Researcher: An aspartate on a target helix, ringed by the nanobody's CDR1 and CDR2, is the landmark of this site. The target is a peptidase from Snodgrassella, possibly just one domain of it, and the binder is a 122-residue nanobody. Numbering runs sequentially along each chain, not by an antibody scheme.

The target sequence is: MSVIYNQDEEIIAICRHWLEQAVIGLNLCPFARKPYNLKRLRFSISHARHLDAFLEFIEQEIQLLLQTPAHETETTLIIEPSLFTDFETFLDAVTLAEDVLQEIGANGIIQIAPFHPEFQFADEPKDDISNYTNRSPYPILHLIRESSIDQAIAAFPDAATIYERNKALLREMGMEGWTKLAIEYPLQKSK

The starting nanobody is: QVQLQESGGGLVQAGGSLRLSCAASGNTQGIRLMGWYRQAPGKEREFVAGITKRGITSYADSVKGRFTISRDNAKNTVYLQMNSLKPEDTAVYYCAVIFMSMDGSPILSRYWGQGTQVTVSS

The predicted pose of the binder on its target:
């Protein structure tokens, strides 16, 4: 019996491992755990060859999420495995994706959160381990419903401490602990 | 950046009512929840009630059925109607907001008002 191999399946498997071991396993993001555990998190891979095609793909995924009940798809991870290896180029694409939200009237309804292999918080050194809260195996745009954010905050009013807790956890864990999670970074060169 | 103005505290007899209000000003676009915490002498500050901008409410078990939170989004003002007050409700009540900013992932911060004393006499 032949097995159908799919490069997309490998990309999703790598991202799923990261999500399970880091994002959920270390409780780094309060907006991902519930949708993932309830099988309401959609993985979507972009095969766009250039920026304009990517922005059209983003618009299609935003429209799909808006038209889908939250109990079927609460949130979407859009994976772009090729166009945005450079972090600064990725940030430009994120800005344009925010413009797409506004253009179609979804600003205030859908929120975009970026993840990238080279992610760096604005006020952190590049090598600070706190950046790893957002260092995904591939460039990712996370589409989050504003209503889901509000529901999570109402259920956990103490969630306001999670950002500082994440930084402390990662700094105590160190790079040795991170490496033990066995998260792959296929776009990075060997160190 | 976010400034909170509380009012409505005071002294009241057990069984009485008070209404607290808290108005937010400044950079209010990131406010996701407004509400109250309270702190009695010798105790830790505890959550009392909160309301999100979409109107989802949350209450501590000790106040359910007696306290009602509401919000005027046009004024960025939240109200706490406190009925059937008991001596154990005596505390400093702090207006609080949960503010969301974006730097990568959503980052949640909590800002406090100066507090207003509520005293319930027996």

How do they fit together?

Modeller: All the structures and outcomes here are computed predictions, and none is a measurement. That aspartate is target D150, which forms salt bridges with binder R32 and R54. Nearby, target I153, A154 and P157 offer a nonpolar surface. The binder's CDR3 reaches across to another patch that includes target F121, N134 and Y163.

Researcher: Call the best design so far the template, and compare each variant with it. What does S105R in CDR3 do?

Modeller: It is predicted to destabilize the complex, so the template stays. Binder S105 hydrogen-bonds to target N134, whereas the arginine variant cannot be placed reliably. The position may need a small polar group that can reach N134 without crowding its surroundings.

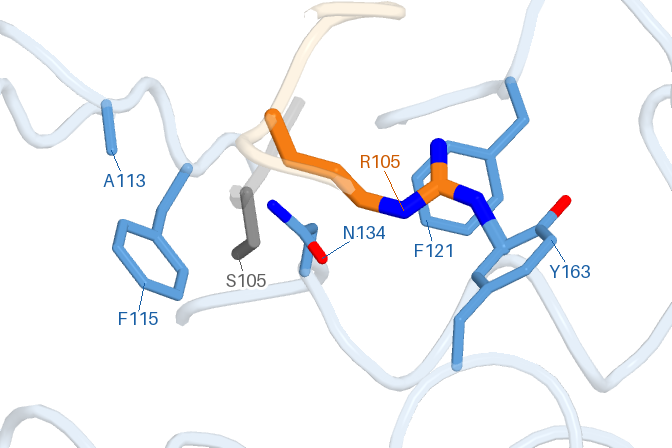
Binder S105R with target A113, F121, N134 and Y163, showing the old side chain in gray, the new one in orange and target residues in blue. Each close-up shows one of several predicted models, with close polar atoms joined by dashes; the discussion ignores those that don't recur across predictions.

Researcher: What about R54G in CDR2?

Modeller: Predicted binding is improved, and this variant becomes the template. R54 lies against target S147 and pairs with the charge of D150, while G54 hydrogen-bonds to D150 through its backbone. Elsewhere, binder M102 loses contact with target Q111. Glycine's flexibility may let the loop settle against the helix in a way that outweighs the lost salt bridge.

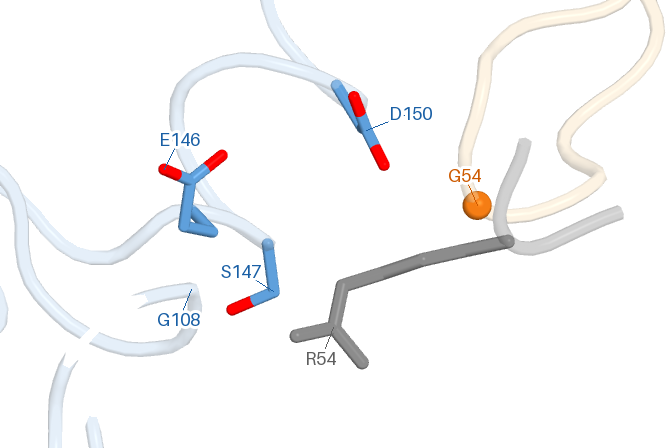
Binder R54G with target E146, S147 and D150.

Researcher: And T52S, in the same loop?

Modeller: It is strongly disfavored by the calculation, and threonine stays. T52 rests against target D150 and A154, but with serine no dependable binding arrangement emerges. Serine keeps the hydroxyl and lacks the methyl group, which suggests that threonine's compact, branched shape matters here.

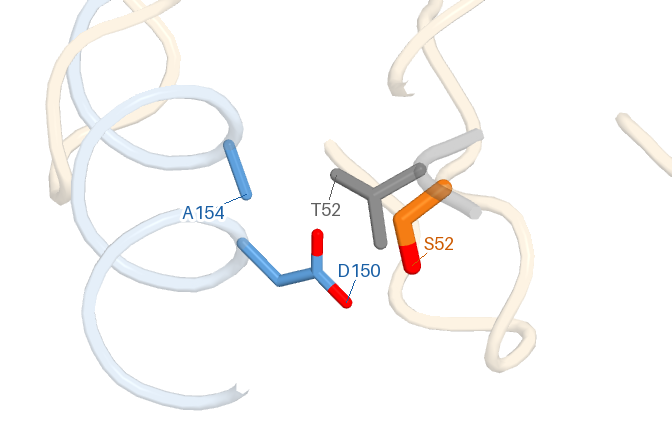
Binder T52S, laid onto the earlier design's pose, with target D150 and A154.

Researcher: How does S58R, further along CDR2, fare?

Modeller: It underperforms in silico and is dropped. S58 hydrogen-bonds to the backbone of target A154. Arginine instead leans on P157, and the nanobody shifts on the target. The short hydrogen bond probably helps hold CDR2 in register, which a long, flexible side chain does less well.

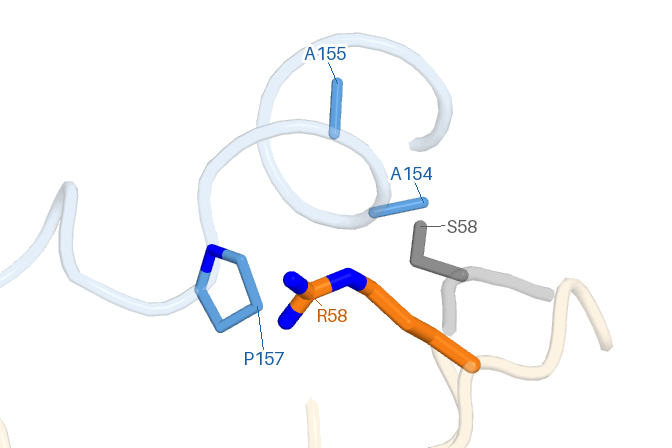
Binder S58R with target A154, A155 and P157.

Researcher: What happens with M100F in CDR3?

Modeller: Predicted binding is greatly reduced, so methionine remains. M100 touches target I149, while the phenylalanine variant has no trustworthy placement from which to read contacts. Both side chains are hydrophobic, so shape is a plausible cause: methionine can bend into a space that a rigid ring may not fit.

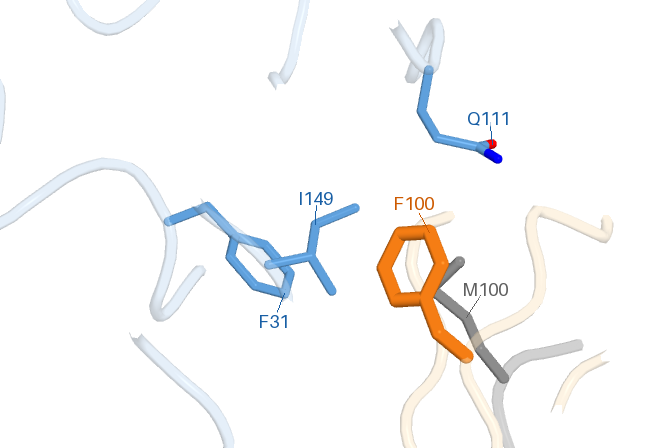
Binder M100F with target F31, Q111 and I149.

Researcher: And I107V, also in CDR3?

Modeller: Predicted binding is essentially unchanged, and the template keeps isoleucine. I107 contacts target F121 and Y163. The shorter valine retains only Y163, but binder S105 now meets F121, which may make up the difference.

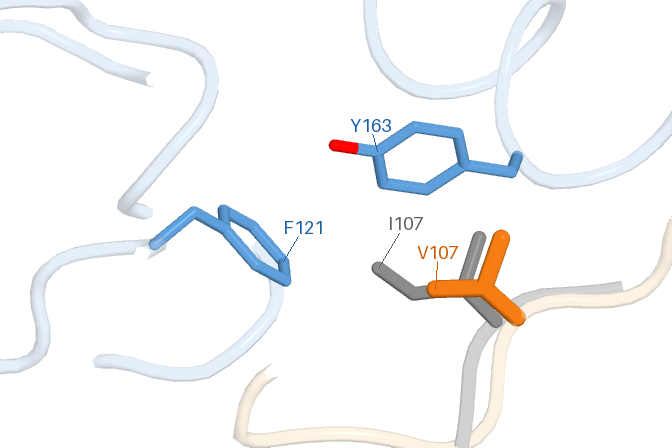
Binder I107V with target F121 and Y163.

Researcher: What does the CDR1 substitution L33F do?

Modeller: It is predicted to stabilize the complex and is carried forward. Leucine touches target I153, and phenylalanine keeps that contact while extending to P157. The broader ring seems to cover more of this nonpolar surface, and aromatic rings often stack well against proline.

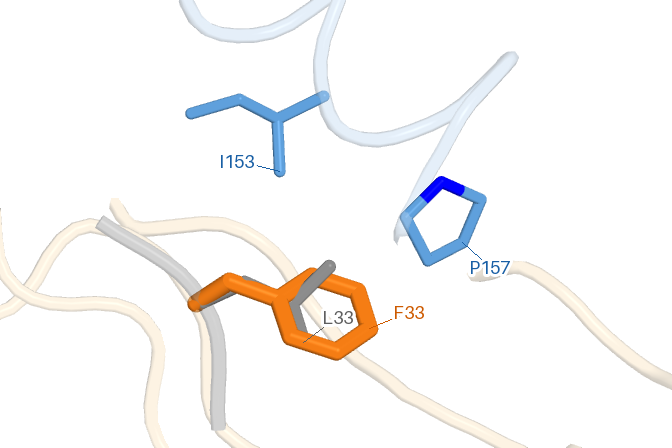
Binder L33F with target I153 and P157.

Researcher: How about K53R in CDR2?

Modeller: The calculation shows no real preference, so lysine stays. Either side chain only grazes target D150. With so little contact, exchanging one positive group for another probably alters little.

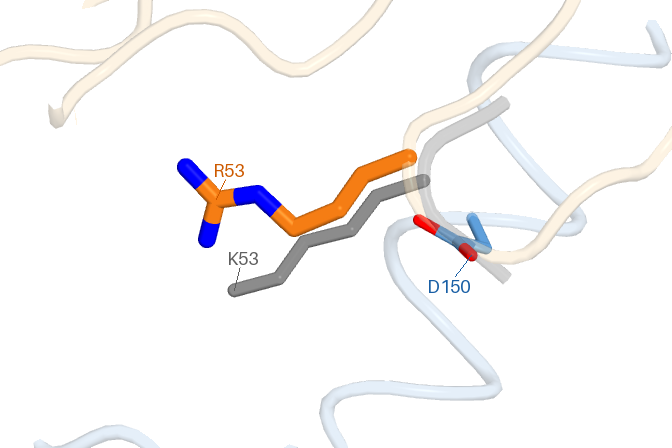
Binder K53R with target D150.

Researcher: What comes of D103N in CDR3?

Modeller: It outperforms the template in silico and replaces it. D103 touches target A122 and hydrogen-bonds to its backbone, but sits close to the like charge of target D123. Neutral asparagine keeps a bond to the A122 backbone and adds another through its own backbone. It also hydrogen-bonds to target Y163 and to both the backbone and side chain of D123, and it rests on F121. Elsewhere, binder P106 gains contact with target Q111. The likely benefit is that a residue of nearly the same size turns a repelling neighbour into a bonding partner.

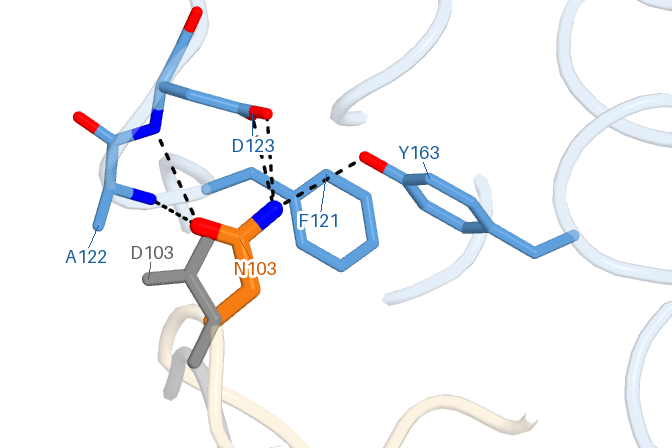
Binder D103N with target F121, A122, D123 and Y163.

Researcher: What about reversing a CDR2 charge with K53D?

Modeller: Predicted binding is about the same, and the substitution is not kept. Aspartate, like lysine, makes only glancing contact with target D150, while binder M100 loses a contact with target Q111. Since lysine, arginine and aspartate fare alike, charge at this position appears to matter little.

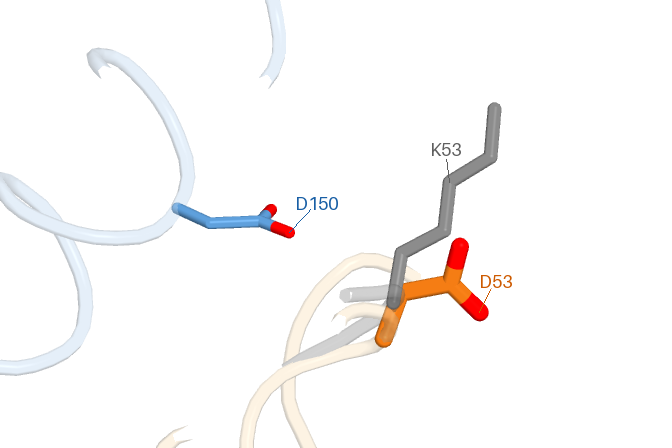
Binder K53D with target D150.

Researcher: And G104R in CDR3?

Modeller: It is favored by the calculation and joins the template. Glycine hardly reaches target P114, F119 and A122. Arginine lies along L91, F119 and A122 and hydrogen-bonds to the backbone of Q120. In exchange, binder N103 loses its backbone-to-backbone bond with A122 and its bonds to Y163 and the D123 backbone. Arginine apparently more than repays this, with its hydrocarbon stretch filling unused space and its polar tip available for bonding.

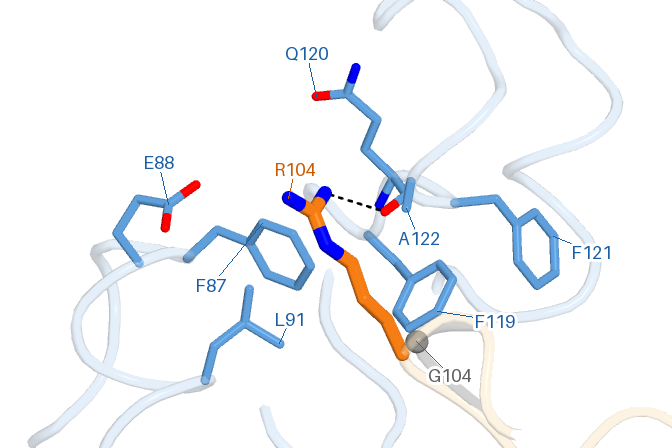
Binder G104R with target L91, F119, Q120 and A122.

Researcher: What does T52R do in CDR2?

Modeller: It is predicted to destabilize the complex severely, so T52 is retained. Threonine's fit against target D150 and A154 gives way to a complex whose geometry is uncertain. With both smaller serine and larger arginine faring so poorly, the position seems to demand a closely matched shape.

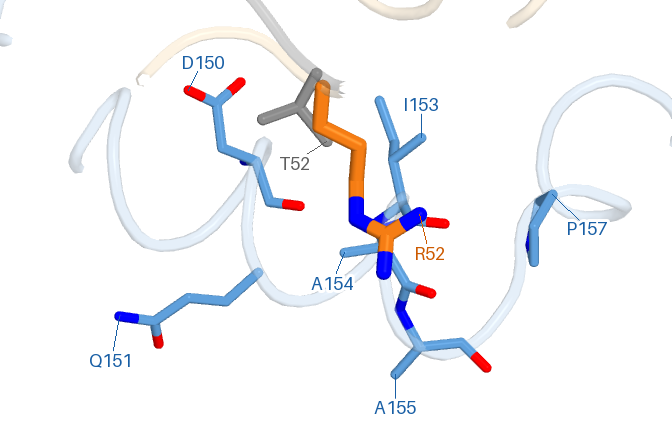
Binder T52R, laid onto the earlier design's pose, with target D150, Q151, I153 and A154.

Researcher: How does R104Y in CDR3 compare?

Modeller: Predicted binding is reduced, and arginine stays. Tyrosine preserves the contacts with target L91, F119 and A122 and adds F121, but lacks the hydrogen bond to the Q120 backbone. That suggests arginine contributes through its bond or its charge as well as its bulk.

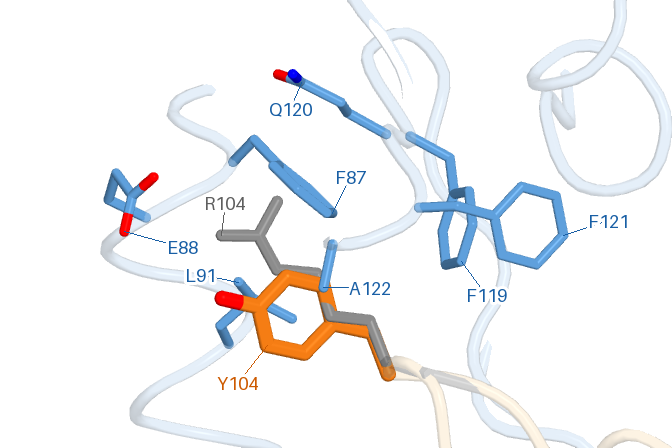
Binder R104Y with target L91, F119, Q120, F121 and A122.

Researcher: What about P106I, in the same loop?

Modeller: The calculation disfavors it, leaving the template as it is. Proline sits against Q111 and A113 on a target strand, whereas isoleucine touches only A113. The lost contact may be responsible, and proline's ring may also help hold CDR3 in shape.

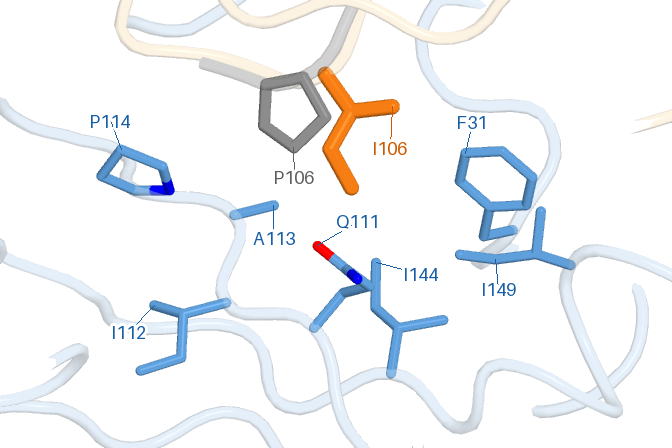
Binder P106I with target F31, Q111, A113 and P114.

Researcher: And S105I, beside it?

Modeller: This variant underperforms in silico and is set aside. S105 touches target F119 and hydrogen-bonds to N134. Isoleucine contacts P114, F119, F121 and N134, but its side chain cannot form that bond. Binder R32 also loses its bond to the target E146 backbone, binder Y37 its bond to target D158, and binder I107 its contact with target F121. As with arginine here, extra bulk seems a poor exchange for a small, well-placed hydroxyl.

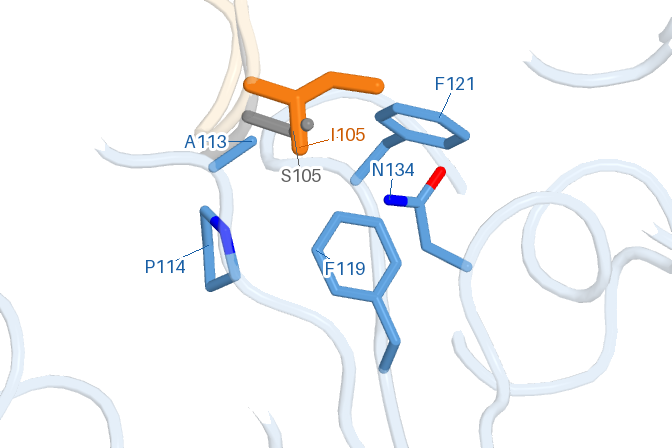
Binder S105I with target P114, F119, F121 and N134.

Researcher: Which design is best overall?

Modeller: It is the template carrying L33F, R54G, D103N and G104R. Its predicted binding is greatly improved over the start, and its interface is modelled with confidence.

Its sequence is: QVQLQESGGGLVQAGGSLRLSCAASGNTQGIRFMGWYRQAPGKEREFVAGITKGGITSYADSVKGRFTISRDNAKNTVYLQMNSLKPEDTAVYYCAVIFMSMNRSPILSRYWGQGTQVTVSS

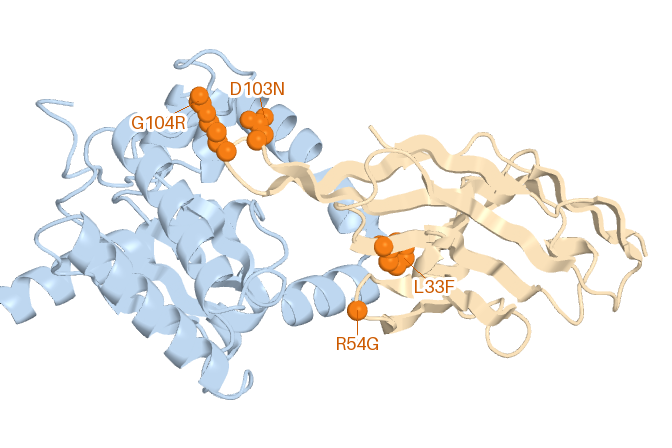
The whole final complex, with the target in pale blue, the binder in pale orange and the side chains that differ from the start as orange spheres.

Researcher: So what does this target want from a binder?

Modeller: Along the target's helical surface from D150 to A160, the predictions favor a close fit from CDR2: threonine at binder position 52, glycine at 54 and a hydrogen-bonding serine at 58. They favor an aromatic ring at binder 33 over target I153 and P157, with binder F47, I56, I98 and L108 supplying further nonpolar contact. Binder R32 pairs with target E146 and D150, and binder R110 with target D158, though no variant tests these supporting residues.

At the target loop from F119 to D123 and its surroundings, the predictions favor a neutral amide at binder 103, a long hydrogen-bond donor such as arginine at 104, a small hydroxyl at 105 and proline at 106. Binder 107 accepts isoleucine or valine, and 53 tolerates either charge.

They disfavor a negative charge beside target D123, phenylalanine in place of binder M100, resizing binder T52, and trading the hydrogen bonds of binder S58, R104 or S105 for bulk contact alone.